Biochemist: The target is a DRBM domain-containing protein from Amanita muscaria: MSTVGQPPISTAAPKVLLNNRCKGRANIEYETSKRGLDHQPTYTCAVQINGTTWGTGSGASKKDAENAAAAAAVKHGDERGAFNAF

The starting nanobody, numbered sequentially, is: QVQLVESGGGVVQPGRSLRLSCAASGSTSGLEAMGWYRQAPGKQRELVASINIGNGYTNYADSVKGRFTISRDNSKNTMYLQMNSLKPEDTAVYYCYARKVVRGGSGSLGIYEYWGQGTQVTVSS

Folding the sequences together gives this model.
């Protein structure tokens, strides 16, 4: 068992999960930037929910960075009970 | 860093009101959001209300909508929670919370969270 919580979860895209936690009622925006050498870039992403940054992530591609940011935001909201306002 | 100091908690009867205050001090530039969390004994900490500093967007837990109002004095780093029509289930320690975002030169982003010490609100007959 890798982690607690029965993640559907390893098969659900983190961006979809985040939207579901917000009940489809939030403005979710991903801000992604690139750094490093063009042949070995690193992408970083911050995800904002209604203008507030909830998570960040990084990866070898834009998609990976956005997924990591979304996963971090889901973890943030779950750990703090913050999704009860959506 | 950022220091948060709450005040205004107390013991009140159901149906009454309280107003919590939170003063922020220290390196407060870059604050993105402030808010209130609460934790009742044996329960997980939960968001009560938040306000985005830049755009003014407010969030409220469903359990407090229509009864609680978050506000901020734009000339001070002070945030308020007006709690009306208090119920026994609102009994908890209320924590002031702030979120600071710092952007690095390469586009990296640091997210920092700050918590007050908490103030007790008890609603009991």
């Amino acid at each position: 068992m890798s982690t607690v919580g029965q993640p559907p979860i390893s098969t659900a895209a983190p961006k979809v999960l985040l939207n579901n936690r917000c009940k489809g009622r939030a403005n979710i925006e991903y801000e992604t930037s690139k750094r490093g050498l063009d042949h070995q870039p690193t992408y970083t992403c911050a995800v904002q929910i209604n203008g507030t940054t909830w998570g960040t992530g990084s990866g070898a591609s834009k998609k990976d960075a956005e997924n990591a940011a979304a996963a971090a935001a889901v973890k943030h909201g779950d750990e703090r009970g913050a999704f009860n306002a959506f | 860093q950022v220091q948060l100091v709450e005040s205004g908690g107390g013991v009140v009867q159901p149906g009454r009101s309280l107003r919590l205050s939170c003063a922020a001090s220290g390196s407060t530039s870059g604050l993105e959001a402030m808010g209130w969390y609460r934790q009742a004994p044996g329960k997980q900490r939960e968001l009560v209300a938040s306000i985005n500093i830049g755009n003014g967007y407010t969030n409220y837990a469903d359990s407090v909508k229509g009864r609680f109002t978050i506000s901020r004095d734009n000339s001070k780093n002070t945030m308020y929670l007006q709690m009306n029509s208090l119920k026994p289930e609102d009994t908890a320690v209320y924590y002031c919370y702030a979120r600071k975002v710092v952007r690095g030169g390469s586009g990296s982003l640091g997210i920092y969270e700050y918590w007050g010490q908490g103030t007790q609100v008890t609603v009991s007959s």

All structures and binding changes here are computational predictions, not measurements.

What do the nanobody changes N59R, R99S, R103V and I111H do?

Structural biologist: The modelled interaction gets far weaker, with no reliable pose. In CDR3, R99 loses its hydrogen bonds to target T53, W54 and H76, R103 its salt bridge to target E31, and I111 its packing against the target's T53–T56 strand. Any change could be responsible.

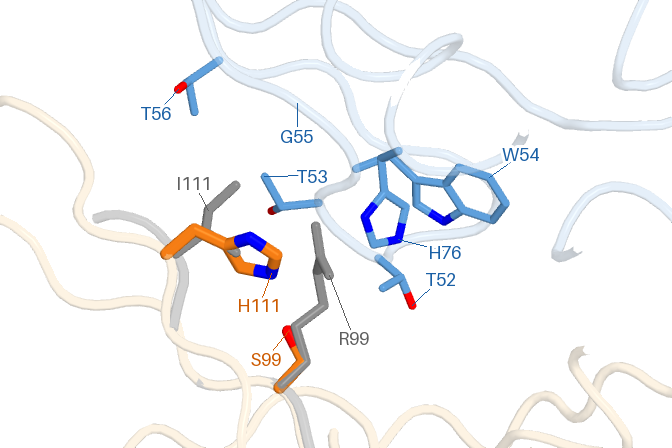
I111H and R99S overlaid on the earlier pose near target T53, W54 and H76, with old side chains gray, new ones orange and target residues blue. Dashes in these pictures mark polar contacts in a single prediction; some don't hold up in repeat predictions, and the text doesn't count them.

Biochemist: And V101L with E113D, in CDR3?

Structural biologist: They weaken the modelled interaction. L101 rests against target T53 and D113 keeps the salt bridge to target R80, but binder R99 now lies near that like-charged arginine. Framework hydrogen bonds and R103's salt bridge also disappear.

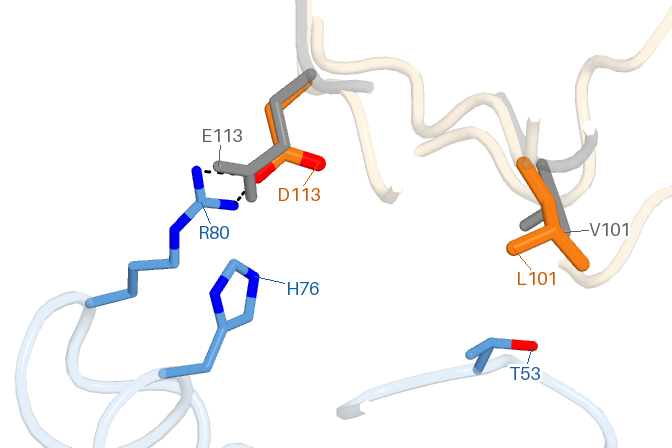
E113D and V101L with target T53, H76 and R80.

Biochemist: How about N52P and N59R in CDR2?

Structural biologist: The modelled interaction is much weaker, and the pose uncertain. Binder N52 hydrogen-bonds to target G51 and T52, which proline's side chain cannot do, though R59 may also contribute.

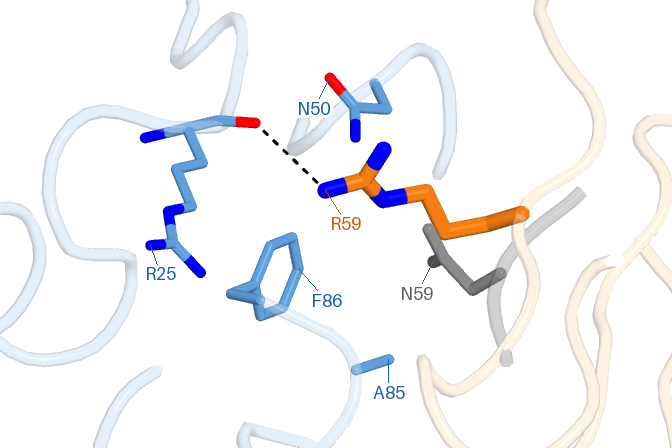
N59R with target N50, A85 and F86.

Biochemist: What about R99L, R103L and G107R in CDR3?

Structural biologist: A far weaker modelled interaction, without a dependable pose. The leucines cannot reproduce the arginines' polar contacts, and R107 adds bulk where glycine grazes target S33 and T44.

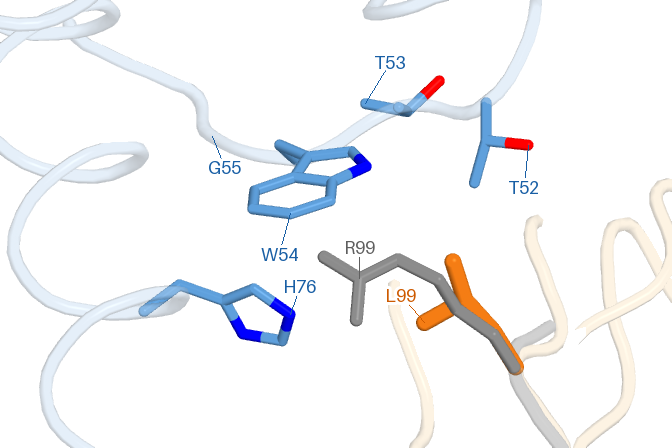
R99L overlaid on the earlier pose near target T53, W54 and H76.

Biochemist: And Y57R with R103D?

Structural biologist: The modelled interaction is essentially unchanged. In CDR2, R57 still lies against target N50, without tyrosine's hydrogen bond. Binder position 103 switches salt-bridge partners from target E31 to R35, perhaps an even trade. The baseline remains the starting design.

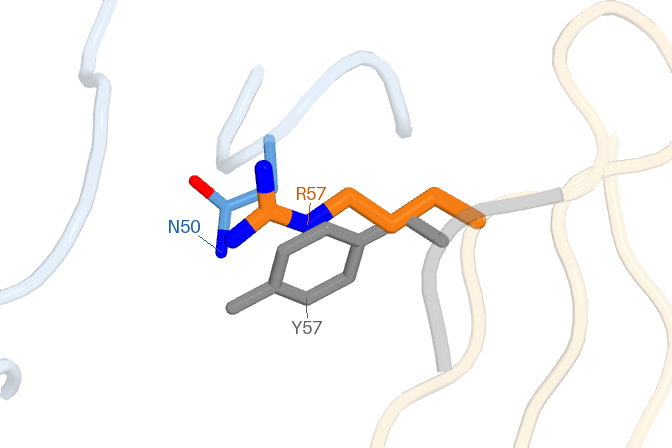
Y57R beside target N50.

Biochemist: What happens with V101P and G107Y in CDR3?

Structural biologist: The modelled interaction holds about level, so neither is kept. Y107 lies against target S33 and R35, but P101 has no lasting contact and binder L109 leaves target T56. Gains and losses may cancel.

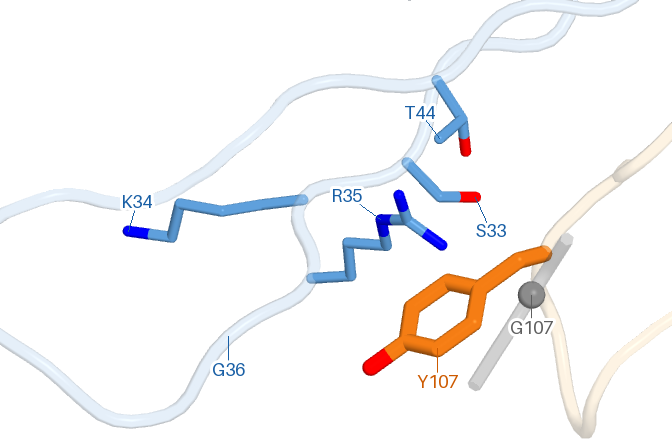
G107Y with target S33, R35 and T44.

Biochemist: And G30S, G54K and S108D?

Structural biologist: The modelled interaction gets stronger, and this mutant becomes the baseline. In CDR3, D108 makes a salt bridge to target R35 and hydrogen bonds to T44 and S58, where serine had no stable partner. S30 in CDR1 and K54 in CDR2 make no lasting contact, so the aspartate is the likeliest cause, though it isn't tested alone.

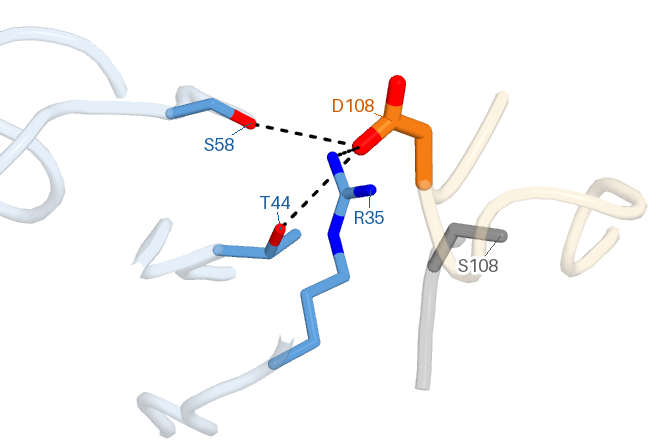
S108D with target R35, T44 and S58.

Biochemist: What do A33T and N52Y do?

Structural biologist: They leave the modelled interaction far weaker, with no settled pose. Both enlarge side chains near target T52, from CDR1 and CDR2 respectively. Tyrosine may be too large to reproduce N52's hydrogen bonds.

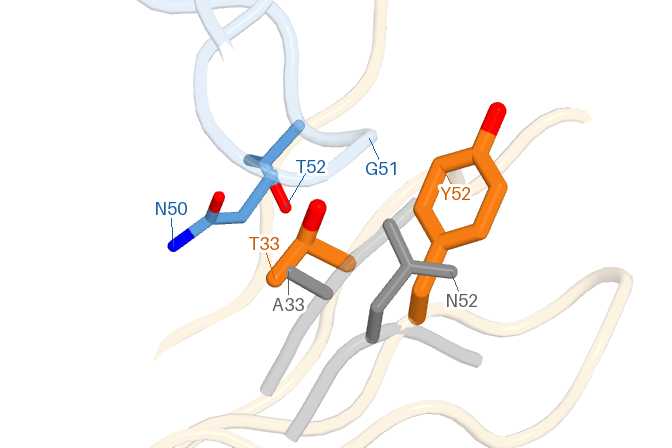
N52Y and A33T near target N50, G51 and T52.

Biochemist: How do I53T, N55T and R99T fare?

Structural biologist: The modelled interaction hardly moves, and the baseline stays. None of the threonines holds a target contact, so N55's hydrogen bond to target N50 and R99's to T53 and H76 appear dispensable. New packing of binder I111 against target W54 may compensate.

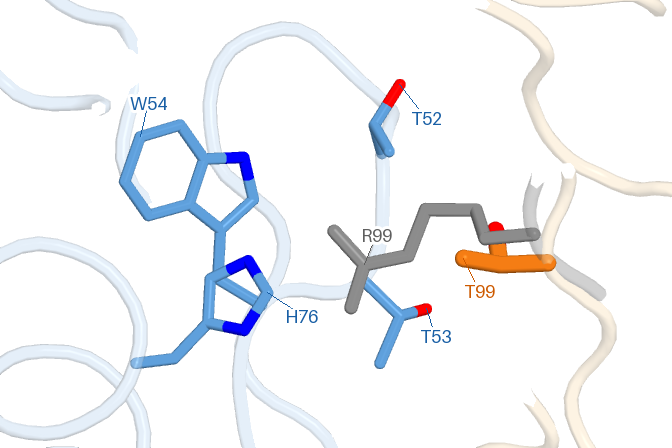
R99T near target T53, W54 and H76.

Biochemist: And E32L, Y97L and S106N?

Structural biologist: The modelled interaction weakens sharply, and no clear pose emerges. In CDR1, E32 nestles against target T52 and T53 and hydrogen-bonds to T53's backbone and side chain. Leucine lacks those polar atoms, though the CDR3 changes could matter too.

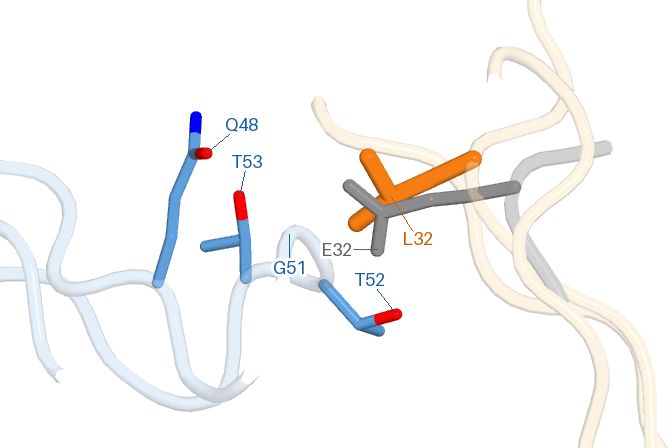
E32L near target T52 and T53.

Biochemist: What about N59M with S106D?

Structural biologist: This pair strengthens the modelled interaction and joins the baseline. In CDR2, N59 only brushes target A85 and F86, whereas M59 packs against both and W54. A flexible, nonpolar side chain plausibly suits that hydrophobic patch. D106 keeps serine's backbone hydrogen bond to target R35, and its charge may also help.

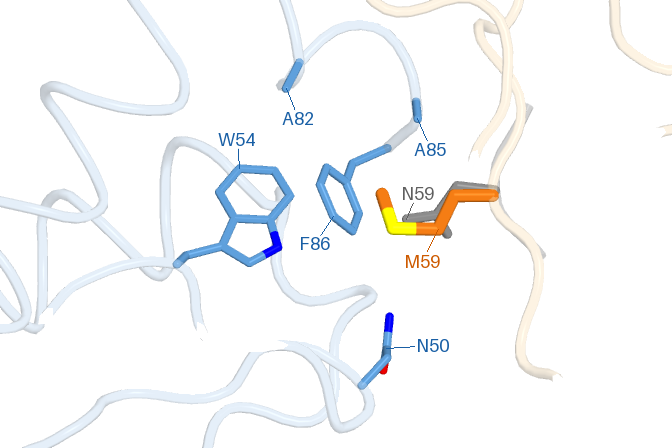
N59M with target W54, A85 and F86.

Biochemist: And N55T, G105Y and G110F?

Structural biologist: The modelled interaction becomes much weaker, lacking a reliable pose. Neither glycine holds a target contact and N55T was tolerated earlier, so contacts explain little. Aromatic rings might disturb CDR3's shape.

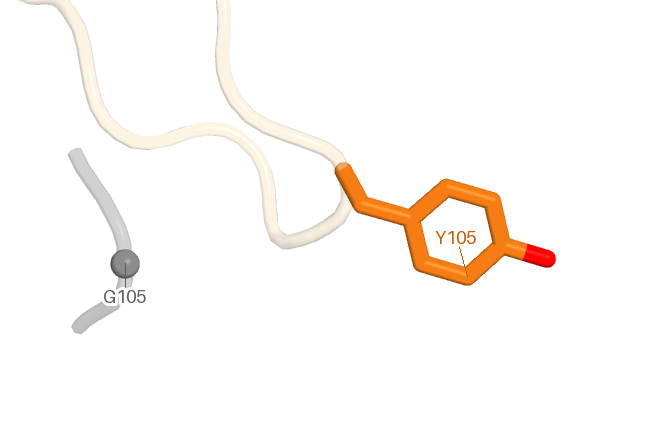
G105Y overlaid on the earlier pose, with no target residue close enough to draw.

Biochemist: What comes of N55V, Y57E, Y97F and R103Y?

Structural biologist: A far weaker modelled interaction. CDR2 nearly lets go of target N50: V55 loses the hydrogen bond and E57 only skims it. F97 and Y103 find no stable partner, and binder D108 loses its salt bridge to target R35.

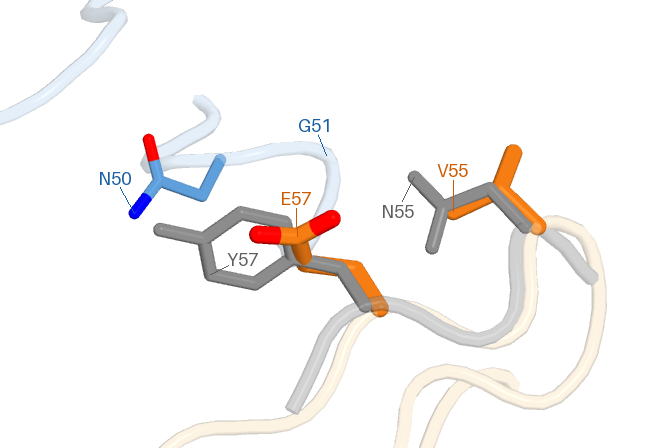
Y57E and N55V near target N50 and G51.

Biochemist: And Y57I with E113Y?

Structural biologist: The modelled interaction weakens greatly, leaving the pose unresolved. Isoleucine cannot make Y57's hydrogen bond to target N50, and neutral Y113 cannot form a salt bridge with R80 on the target's helix. Either loss may matter.

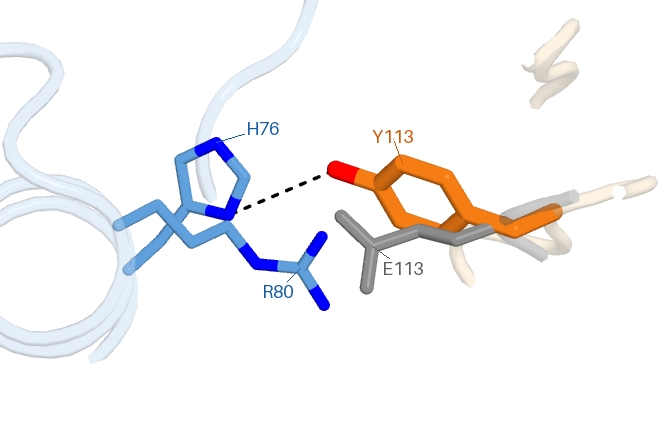
E113Y near target H76 and R80.

Biochemist: How about E32S, Y97N and R99L?

Structural biologist: The modelled interaction is far weaker, with no trustworthy pose. Since R99's hydrogen bonds seem expendable, suspicion falls more on S32, probably too short to reach target T53 as glutamate does, or on losing Y97's ring near target H76.

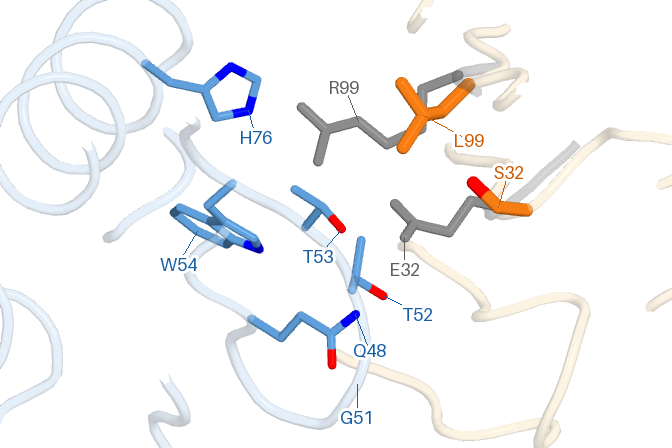
E32S and R99L overlaid on the earlier pose near target T52, T53 and H76.

Biochemist: And R99D, G110F, Y112E and E113D, all in CDR3?

Structural biologist: The modelled interaction gets stronger, and all become part of the baseline. D113 keeps the salt bridge to target R80, and binder Y97 now packs against and hydrogen-bonds to that arginine. D99 and E112 hold no target contact, while F110 grazes target T56. E113D earlier came with R99 close to R80, so removing that positive charge may help, but no change is isolated.

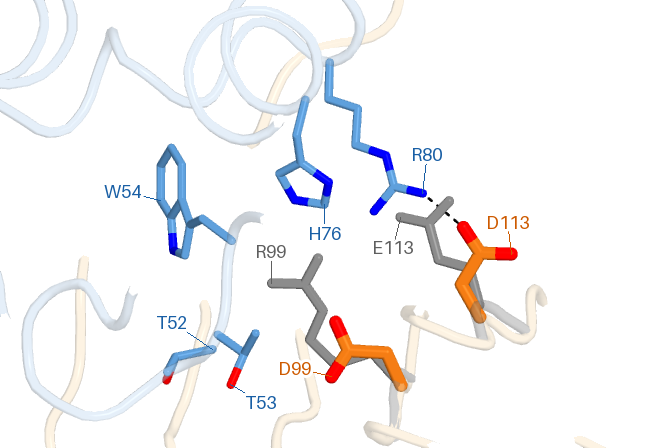
R99D and E113D with target T53, H76 and R80.

Biochemist: What do Y57T and L109H do?

Structural biologist: They make the modelled interaction much weaker. In CDR3, H109 retains the backbone hydrogen bond to target T56 but loses leucine's packing against T44 and T56. Meanwhile, the smaller T57 scarcely reaches target N50. Lost packing at either site is a plausible cause.

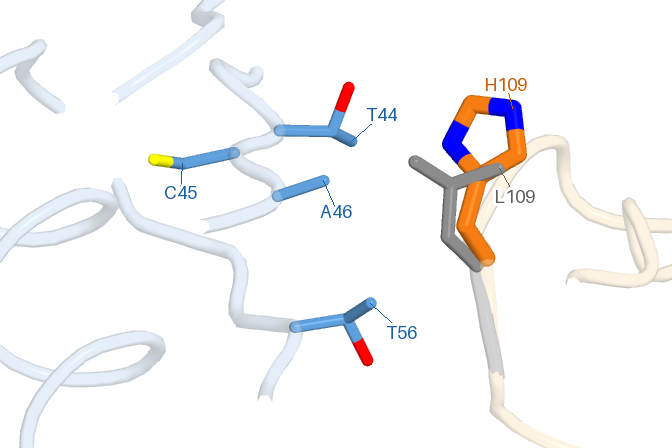
L109H with target T44, A46 and T56.

Biochemist: And E32Y with L109R?

Structural biologist: The modelled interaction is far weaker, and no convincing pose remains. Tyrosine replaces the glutamate bonded to target T53, while arginine brings charge where leucine covers target T44 and T56. Either could be a poor fit.

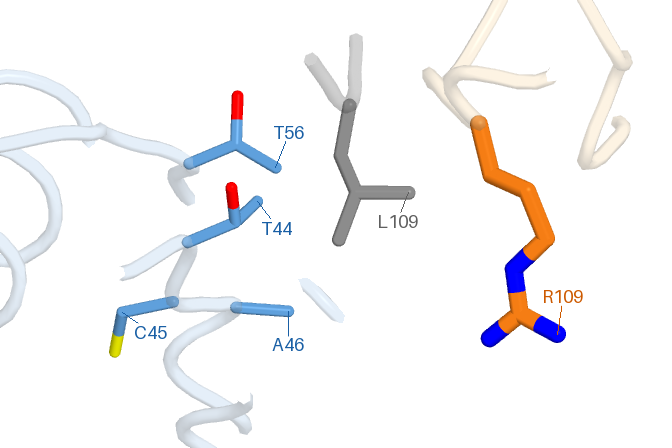
L109R overlaid on the earlier pose near target T44, A46 and T56.

Biochemist: What about D106S, D108A, F110S and I111L in CDR3?

Structural biologist: The modelled interaction gets weaker. A108 gives up the salt bridge to target R35 and hydrogen bond to S58, and S106 loses its backbone bond to R35. L111 packs like isoleucine, and S110 still grazes target T56. Binder D99 gains a salt bridge to target R80 as Y97 withdraws, apparently too little to compensate.

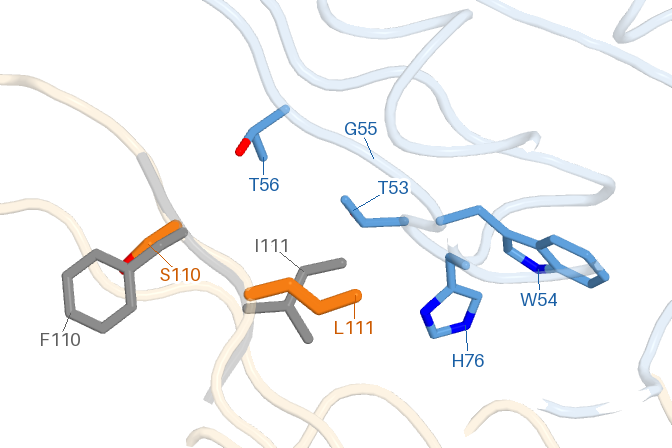
I111L and F110S near target T53, W54 and T56.

Biochemist: Which design comes out best overall?

Structural biologist: The baseline carrying G30S, G54K, N59M, R99D, S106D, S108D, G110F, Y112E and E113D. Its modelled interaction is far stronger than the start's, with a confidently predicted interface.

Its sequence is: QVQLVESGGGVVQPGRSLRLSCAASGSTSSLEAMGWYRQAPGKQRELVASINIKNGYTMYADSVKGRFTISRDNSKNTMYLQMNSLKPEDTAVYYCYADKVVRGGDGDLFIEDYWGQGTQVTVSS

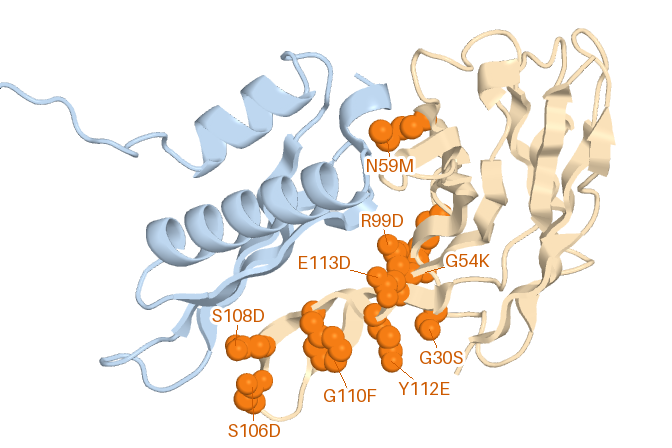
The final complex, with the target pale blue, the binder pale orange and side chains differing from the start as orange spheres.

Biochemist: So what does this target want from a binder?

Structural biologist: The predictions favor acidic side chains facing its arginines: binder D108 at target R35, and D113 at R80, supported by Y97. They favor nonpolar packing from binder M59 against target W54, A85 and F86, and from L109 and I111 along the target's strands. Binder E32 and N52 supply hydrogen bonds to the target's G51–T53 stretch, and a large residue such as Y57 covers target N50. Framework residues Y37, Q44, E46, L47 and D62, never varied, hold the target's D78–N84 region.

The predictions argue against replacing binder E32 or N52, putting arginine at 59, shrinking 57, making 109 polar, or removing the charge at 108 or 113. Those changes all come in combinations, so each individual effect remains an inference.